Nanobody substitutions against an Elizabethkingia GLPGLI family protein

Our target is a GLPGLI family protein from Elizabethkingia: MVQAIERKSGTSENTILVQDFKLNSFRIKTTDILDWKLTNDYKTVEKYKLQKATVSFGGRNWNVWFCNEIPLAEGPYKFNGLPGLVFEAEDTDGVFKYSLMKIENLSKSSAQPTLNVKNAVNITWEKYNKLLSDFYENPYQKERESAQKGNEIVYEDKEMKVQDFTKMTKDFQAMIRKNLPPYVEADKNFLLNKN

Our starting nanobody, numbered sequentially along its chain, is: QVQLQESGGGTVQPGGSLKLSCSAAPEYASSIYAMGWFRQAPGQEREFVAGINFFSGLRYYADSVKGRFTISRDNAMNAVYLQMNSVKAEDTAVYYCAAATGDGDLTLSEYYAYWGQGTQVTVSS

Predicted starting complex, target first:
């Protein structure tokens, strides 16, 4: 799932680090243009004057509060391009909330982006979702193949037969449907059409 | 880079027992998907012995060692063990620990990106 995000400064070009169910790492590059709607709603938080903006993005509606006195068109996740620094972002269903906790100046030489992981492969969202869906449908394919070669496969002191992987597949799928966390971009969920 | 350290090799009599250990540095614990043991006798290719998938808990054994060897993991440590029981002369080889950071066929040597330097096991009377 999404592990980290990086944005090229001054742009809407985002790179996200994701993992599949097998912990393989991938980089997905997107350009995400947000159609911000500024409002006339203002509030004060700790001596900062904040203005409200709204956007529909990733299948969610967002309320965002930014400070134009800090002229940095940045924010959490993909929330960039407002005329000031984002202090708060929350979707209208209350599933996600971002709050600015701290601003620090760091030397350029001490900042190291996590997205330069050497083994990560570039991939599209479409191909990444196919990898997730294919594994979800057949998570024990390699185990079945290994058992067919004559190798012994053991789980909790029990030798596993090829038929045992059918039940394990159903248990895996049920566990994923129960425990998959909500997506910040809800329309990127690979289970969207599987109920 | 994952660094692997094997230990426990030595000389053992036929029918005896020996326990091999392999550990990875703690900073790599969350990135290791599987660990395995391979062996290589002189003039032979490396062959798969046993492997363990860290996320499924599944353990794999080559047909030549099933019933005699057991792979296990210390869940608190990045360590795997190979308990070798009822050893035979044909078990004489250099034993290598290997680790992988993604999914694949645990029985294939090309699946594993990280390898130890090996530890000698000699079965002799």
């Amino acid at each position: 799932m999404v592990q980290a995000i990086e944005r090229k400064s001054g742009t809407s070009e985002n790179t996200i680090l994701v993992q599949d169910f097998k912990l393989n790492s991938f980089r997905i590059k997107t350009t995400d243009i947000l159609d911000w709607k500024l409002t006339n709603d203002y509030k004060t938080v700790e001596k900062y004057k904040l203005q409200k903006a709204t956007v529909s993005f990733g299948g969610r509606n967002w309320n965002v509060w930014f400070c134009n006195e800090i002229p940095l068109a940045e924010g959490p996740y993909k929330f960039n391009g407002l005329p000031g620094l984002v202090f708060e972002a929350e979707d209208t269903d209350g599933v996600f909330k971002y709050s600015l906790m701290k601003i620090e100046n760091l030397s350029k030489s001490s900042a190291q982006p996590t997205l330069n992981v050497k083994n990560a492969v570039n991939i599209t969202w479409e191909k990444y979702n196919k990898l997730l869906s294919d594994f979800y449908e057949n998570p024990y394919q390699k185990e079945r193949e290994s058992a067919q070669k004559g190798n012994e496969i053991v789980y909790e002191d029990k030798e596993m037969k090829v038929q045992d992987f059918t039940k394990m597949t159903k248990d895996f799928q049920a566990m994923i449907r129960k425990n998959l966390p909500p997506y910040v971009e809800a329309d990127k969920n690979f289970l969207l059409n599987k109920n | 880079q994952v660094q692997l350290q094997e230990s426990g090799g030595g000389t053992v009599q036929p029918g005896g027992s020996l326990k091999l250990s392999c550990s990875a540095a703690p900073e790599y614990a969350s990135s290791i998907y599987a660990m395995g043991w391979f062996r290589q006798a002189p003039g032979q290719e490396r062959e798969f012995v046993a492997g363990i998938n860290f996320f499924s808990g599944l353990r794999y054994y080559a047909d030549s060692v099933k019933g005699r060897f057991t792979i296990s993991r210390d869940n608190a440590m990045n360590a795997v063990y190979l308990q070798m029981n009822s050893v035979k002369a044909e078990d004489t080889a250099v034993y290598y620990c290997a680790a992988a950071t993604g999914d694949g066929d645990l029985t294939l040597s090309e699946y594993y990106a990280y390898w130890g330097q090996g530890t000698q096991v000699t079965v002799s009377s």

All the structures and outcomes here are predictions from a model, and none has been tested by experiment.

Introduced into the starting design in step 1, Y33K and L58I produce a predicted gain in binding. The starting nanobody has no reliable placement on the target, but now we have contacts to examine. In CDR1, K33 hydrogen-bonds to the backbone of target L23. In CDR2, I58 nestles against target Y140, E143 and Y155, where a branched hydrocarbon plausibly suits the aromatic rings. Either substitution could be responsible, and both go forward in the current lead.

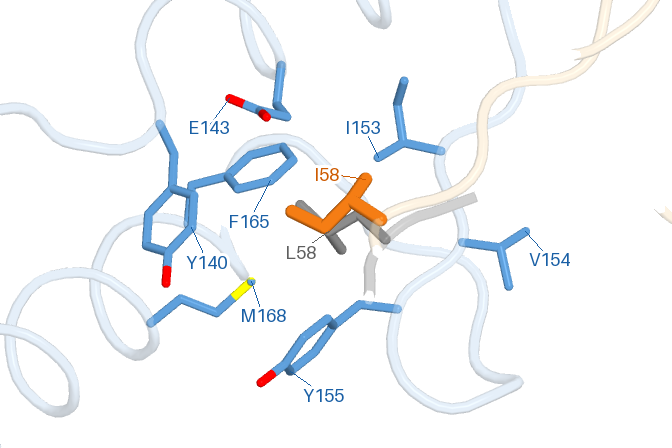
L58I beside target Y140, E143, I153, V154 and Y155, with the old side chain in gray, the new one in orange and target residues in blue. Throughout, dashed lines are the polar contacts of just the one model drawn; only those that persist from model to model count as bonds in the text.

In step 2, the R59Y, D103W, G104W variant, set against the current lead, is predicted to be a far weaker binder. The lead's R59 pairs backbone to backbone with target V154. In CDR3, D103 makes a salt bridge with target K22 and a hydrogen bond with N24, while G104 grazes target K142. With large aromatics at these positions, the model cannot place the nanobody reliably, perhaps because of crowding and lost polar contacts.

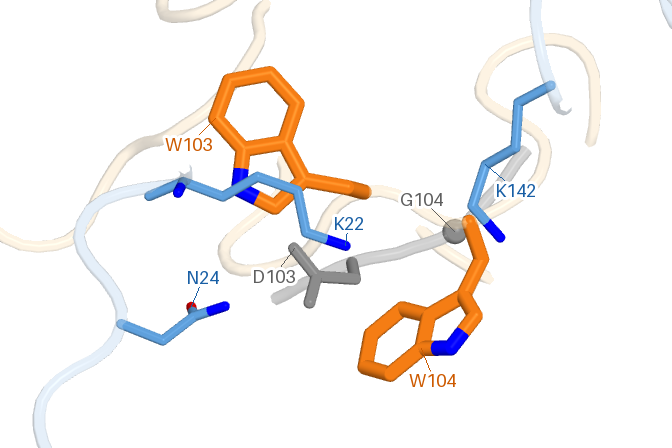
D103W and G104W, laid onto the earlier design's pose, with target K22, N24 and K142.

Step 3 brings F54W, F55Q and S56T in CDR2, and the predicted consequence for complex formation is a gain. Where F55 only brushed target F21, Q55 hydrogen-bonds to that residue's backbone. Position 54 stays out of regular contact, and T56 keeps a light touch on target Y155 while leaving E143. The new amide bond is the likeliest explanation, although it is not isolated and the binder's K33 loses its bond to target L23. All three substitutions are kept.

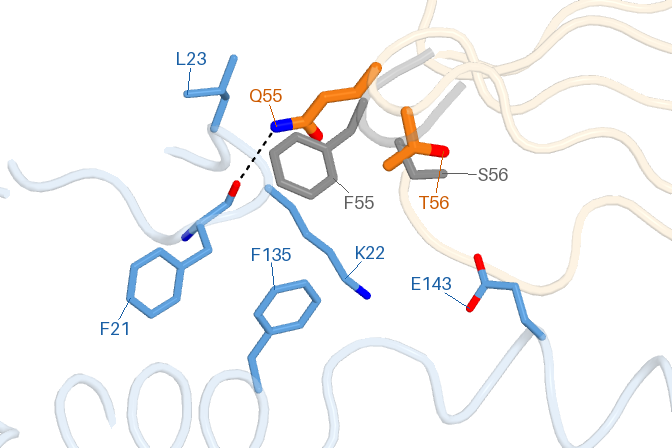
F55Q and S56T with target F21, K22, L23, F135 and E143.

Introduced into the current lead in step 4, N53L and Y111D produce a gain in predicted binding. L53 in CDR2 just reaches target E143, which N53 did not, and position 111 in CDR3 has no lasting contact before or after. The framework's K66 even loses a salt bridge with target E159. These contacts do not explain the gain, but both substitutions join the current lead.

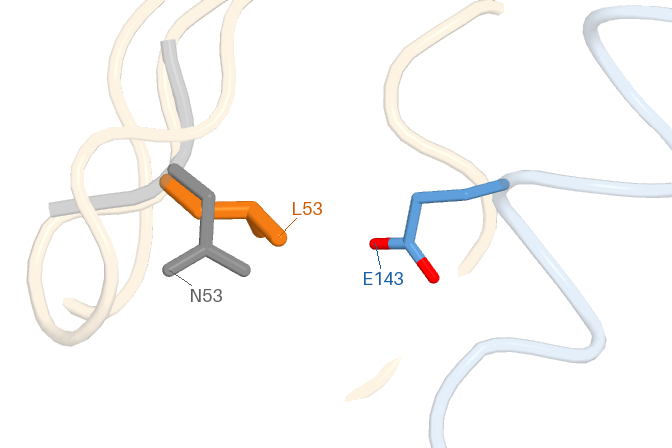
N53L beside target E143.

The T56S, I58T, D103E variant of step 5 is expected to bind far more weakly than the current lead. S56 brushes target Y155 as T56 did. E103 looks attractive, since it keeps the bond to target N24, adds a salt bridge with K22 and avoids D103's closeness to the like-charged D20. But T58 only skims target I153, V154 and Y155, and the binder's Q55 loses its bond to F21. The smaller, more polar threonine probably cannot supply isoleucine's packing.

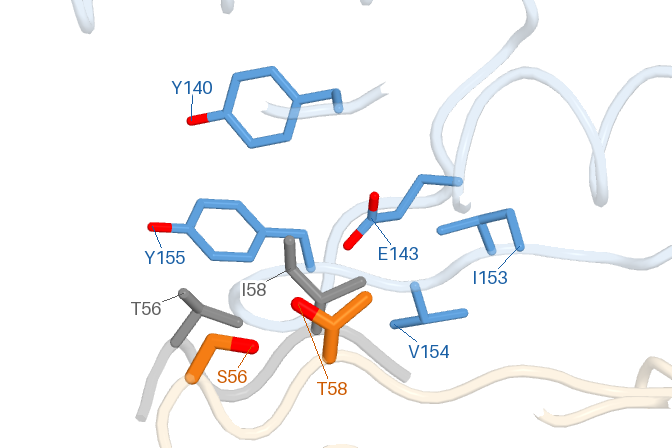
I58T and T56S with target Y140, E143, I153, V154 and Y155.

For step 6 we have K33Q, L53G and I58L, and the modelled consequence is a large loss of binding. In the current lead, K33 hydrogen-bonds to target N24 and the backbone of K22, L53 grazes E143, and I58 rests against Y140, E143 and Y155. The variant has no dependable placement. Leucine at 58 also appeared in the unplaced starting design, so isoleucine's particular shape may matter, though the other substitutions could equally be responsible.

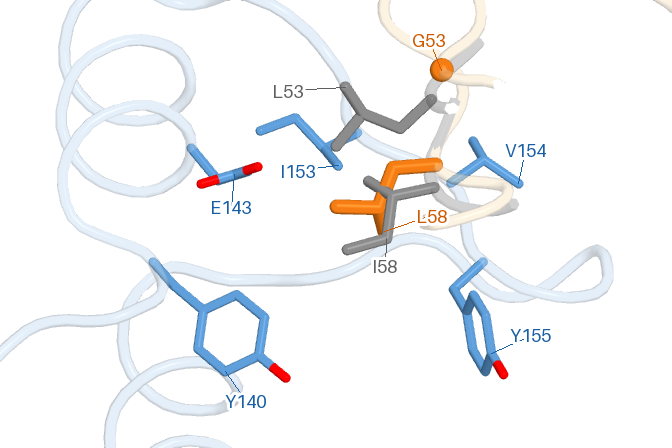
I58L and L53G with target Y140, E143, I153, V154 and Y155.

Introduced into the current lead in step 7, I58N and R59V produce a large predicted loss in binding, and the model settles on no convincing complex. Asparagine puts a polar amide where I58 meets the target's tyrosines. Valine cannot make the salt bridge that the lead's R59 forms with target D157, alongside its backbone bond to V154. Either could undermine this stretch of CDR2.

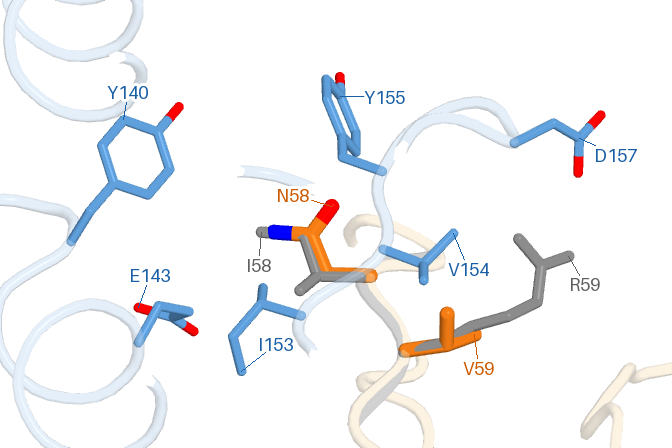
I58N and R59V, laid onto the earlier design's pose, with target Y140, E143, I153, V154, Y155 and D157.

In step 8, the K33Y, R59K variant is a weaker binder than the current lead in the prediction. Y33 leans on target K22 but makes neither of lysine's hydrogen bonds. K59 keeps the backbone bond to target V154 and loses the salt bridge with D157, which suggests that positive charge needs arginine's reach or geometry here. The binder's Q55 also lets go of the F21 backbone, and a new salt bridge from D103 to target K22 does not make up the difference.

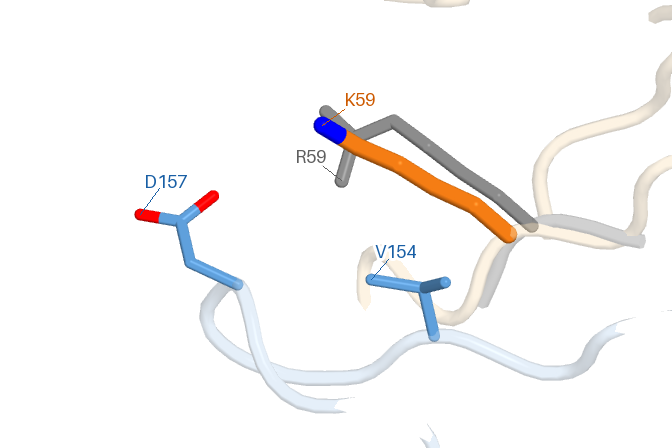
R59K with target V154 and D157.

Step 9 pairs R59H with G104Y, and the predicted consequence for complex formation is a large loss. Histidine, shorter and mostly uncharged, also holds target V154 through the backbone while giving up D157. Y104 makes only glancing contact with target K22 and K142, and neighbouring D103 trades its bond to target N24 for a salt bridge with K22. Both the missing arginine and the added bulk may contribute.

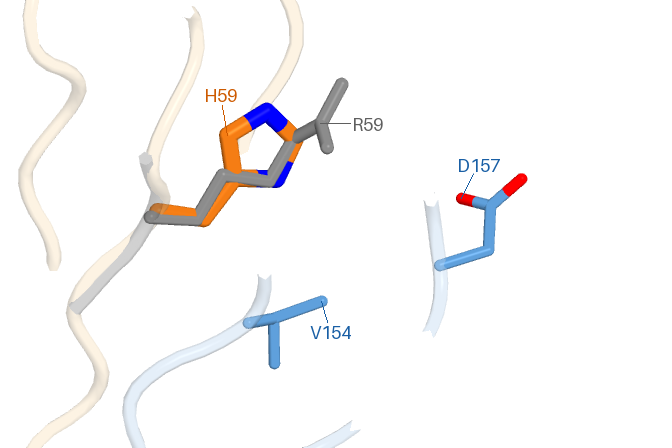
R59H with target V154 and D157.

Introduced into the current lead in step 10, G102S and L108I produce essentially no net change in predicted binding. Neither CDR3 position engages the target consistently, before or after, so the added hydroxyl and the rearranged branch seem to have nothing to act on. The lead stays as it is.

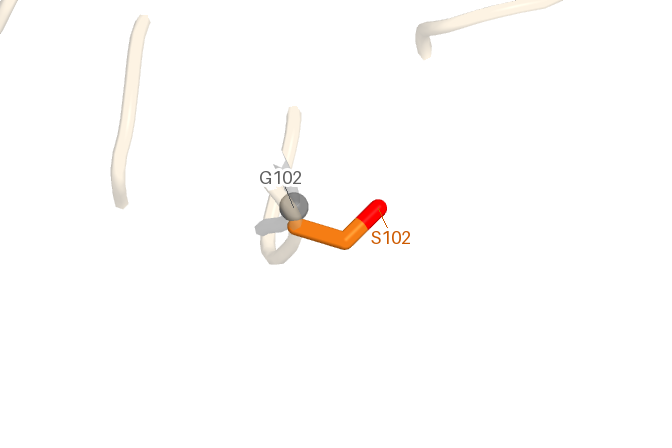
G102S, with no target residue close enough to be drawn.

The K33Y, L53N, Q55G variant of step 11, set against the current lead, is predicted to be a far weaker binder. Y33 merely grazes target K22, and N53 no longer reaches E143. Glycine gives up both Q55's bond to the backbone of target F21 and its packing against L23. The binder's D103 loses target N24 as well. Salt bridges appear from binder K66 to target E159 and from D103 to K22, but they apparently cannot replace the hydrogen bonds along target residues 21 to 24.

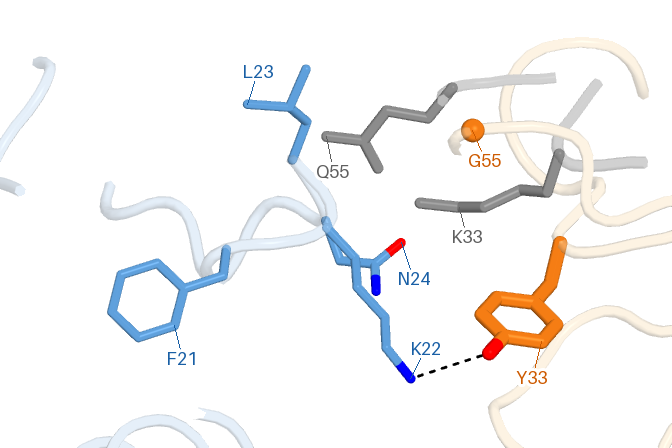
K33Y and Q55G with target F21, K22, L23 and N24.

Step 12 brings I58R and D103N, with a large loss of binding as the computed consequence. The nanobody has no trustworthy placement. Arginine might seem a partner for target E143, but it puts a long, charged chain where compact I58 fitted. Asparagine removes D103's charge near target D20 and could in principle still bond to N24. The change at 58 is the more natural suspect, though we cannot separate them.

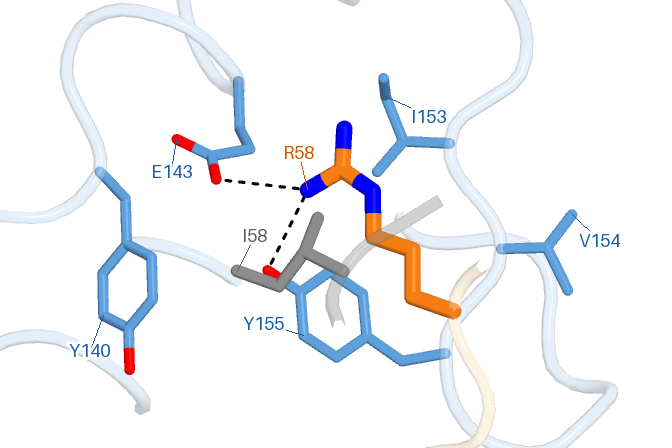
I58R with target Y140, E143, I153, V154 and Y155.

Introduced into the current lead in step 13, A100M and S109A leave predicted binding about the same. Both CDR3 positions remain without a persistent target contact, and even the longer methionine finds no partner. Neither substitution is adopted.

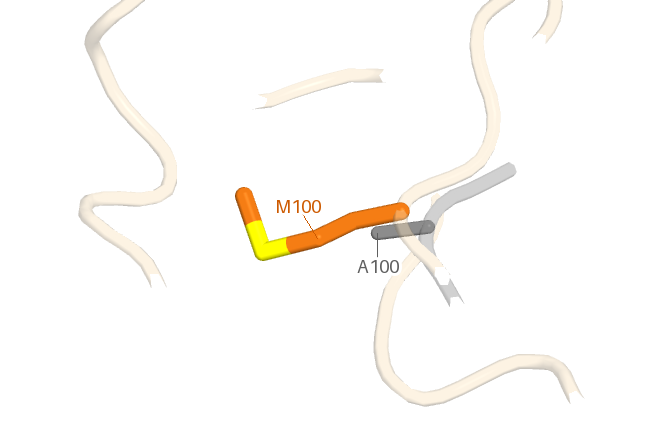
A100M, with no target residue near enough to show.

In step 14, the L53F, D103L variant is expected to be a far weaker binder than the current lead, and its position on the target is uncertain. Phenylalanine adds bulk where L53 only just met target E143. Leucine at 103 removes the like-charge pairing with target D20, but its side chain cannot hydrogen-bond to N24. Crowding or the loss of that polar partner could account for the result.

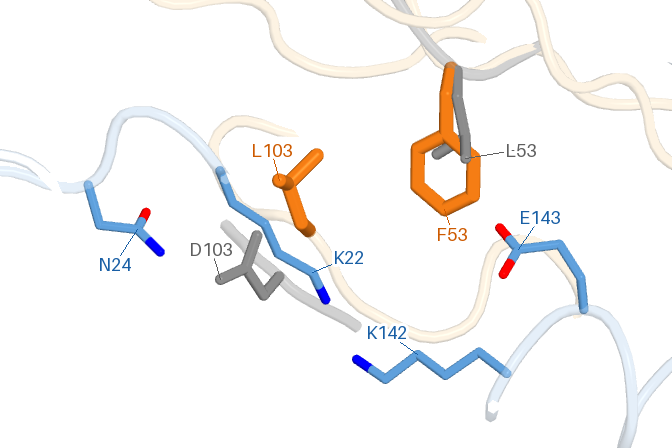
D103L and L53F, laid onto the earlier design's pose, with target K22, N24, K142 and E143.

For T101L and A113D in step 15, the predicted consequence for complex formation is no real difference. These CDR3 positions have no stable hold on the target in either form, which probably explains why a larger hydrophobic group and a new charge pass unnoticed. We keep the current lead.

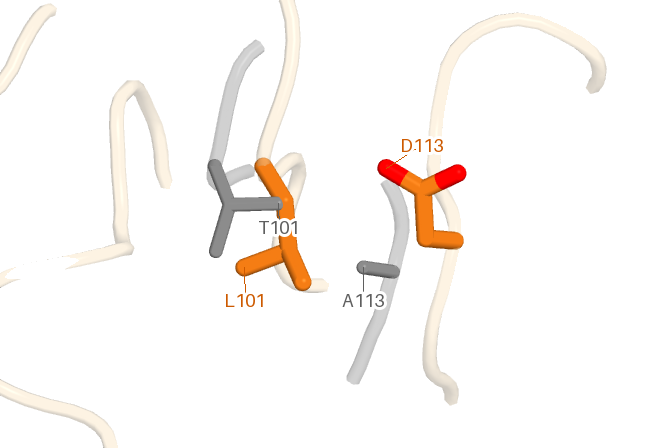
T101L and A113D, with no target residue within drawing range.

Introduced into the current lead in step 16, A29S and L108I produce no appreciable change in modelled binding. The serine in CDR1 finds no lasting partner on the target, just like the alanine, and position 108 again stays uninvolved. Neither goes forward.

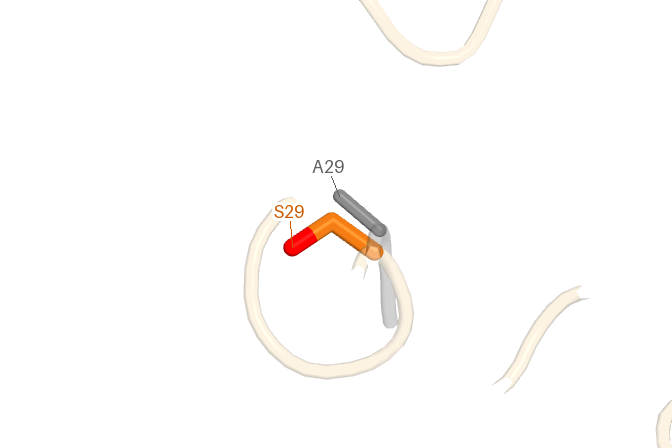
A29S, with no target residue close enough to appear.

The A29S, S109A variant of step 17 is predicted to be a roughly equivalent binder to the current lead. One position gains a hydroxyl and the other loses one, and neither makes regular contact with the target. The lead is unchanged.

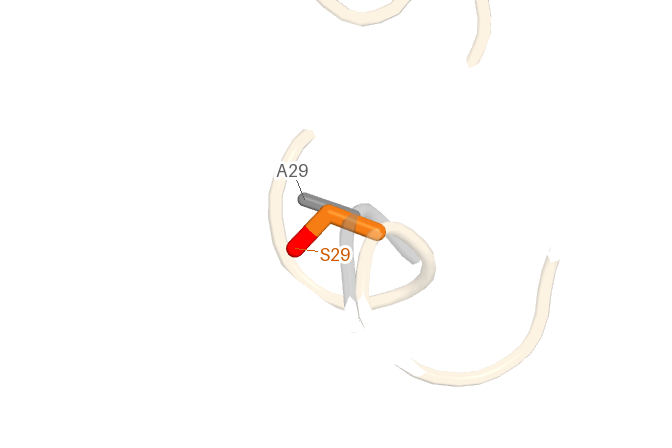
A29S in this variant, with no target residue near enough to draw.

Step 18 combines Q55V and Y60L in CDR2, and the predicted consequence is a loss of binding. V55 still lies against target L23 but has no amide for the backbone of F21. The lead's Y60 hydrogen-bonds to target E143 and spreads across E143, S146 and I153, whereas L60 retains only I153. The binder's K33 gains packing against target N24 but loses its bond to the K22 backbone. Hydrophobic contact alone seems an incomplete replacement for these polar side chains.

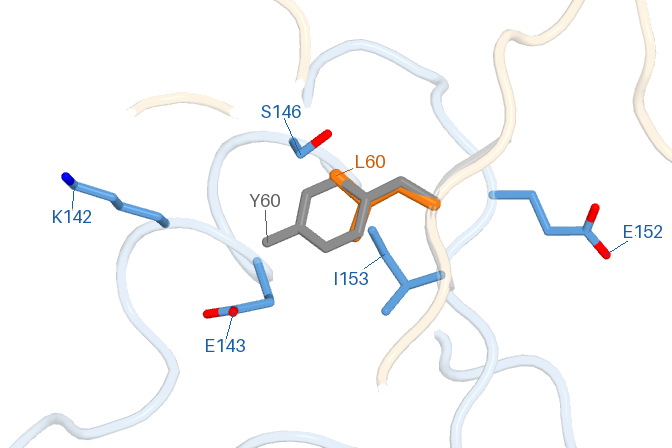
Y60L with target K142, E143, S146, E152 and I153.

The best design overall is therefore the one from step 4, carrying Y33K, N53L, F54W, F55Q, S56T, L58I and Y111D. It is predicted to bind far better than the start, with moderate confidence in its interface.

Its sequence is: QVQLQESGGGTVQPGGSLKLSCSAAPEYASSIKAMGWFRQAPGQEREFVAGILWQTGIRYYADSVKGRFTISRDNAMNAVYLQMNSVKAEDTAVYYCAAATGDGDLTLSEDYAYWGQGTQVTVSS

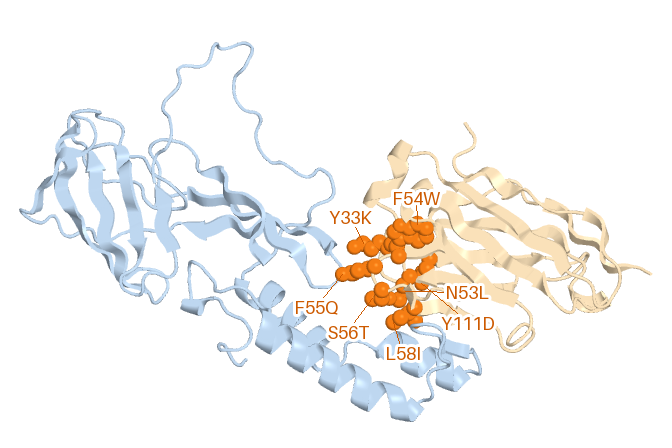
The whole final complex, with the target in pale blue, the binder in pale orange and side chains that differ from the start as orange spheres.

So what does this target want from a binder? Substitutions always came in groups, so the preferences at individual positions are inferences. The predictions favor a hold on two parts of the target. On the first, binder residues 58 to 61 run beside the target's E152 to V154 strand, with backbone bonds from R59 to V154 and from Y61 to E152. Position 58 favors isoleucine against the target's tyrosines, 59 favors arginine to reach D157, and 60 favors tyrosine, whose ring packs while its hydroxyl can bond to E143. The framework's Y61 and K66 lie against target E152, though neither was varied.

On the second part, target F21 to N24, the predictions favor polar side chains that can hydrogen-bond. These are lysine at binder position 33 for N24 and the K22 backbone, glutamine at 55 for the F21 backbone, and aspartate at 103 for N24, despite the nearby D20.

The predictions argue against polar or charged residues at binder position 58, replacing the arginine at 59, bulky aromatics at 103 and 104, and trading hydrogen bonds for purely hydrophobic contact. An extra salt bridge to target K22 rescues none of the variants that gain it. The substitutions tried at binder positions 29, 100 to 102, 108, 109 and 113 make little difference, so the predictions favor concentrating on the side chains that meet the target and preserving their packing and hydrogen bonds together.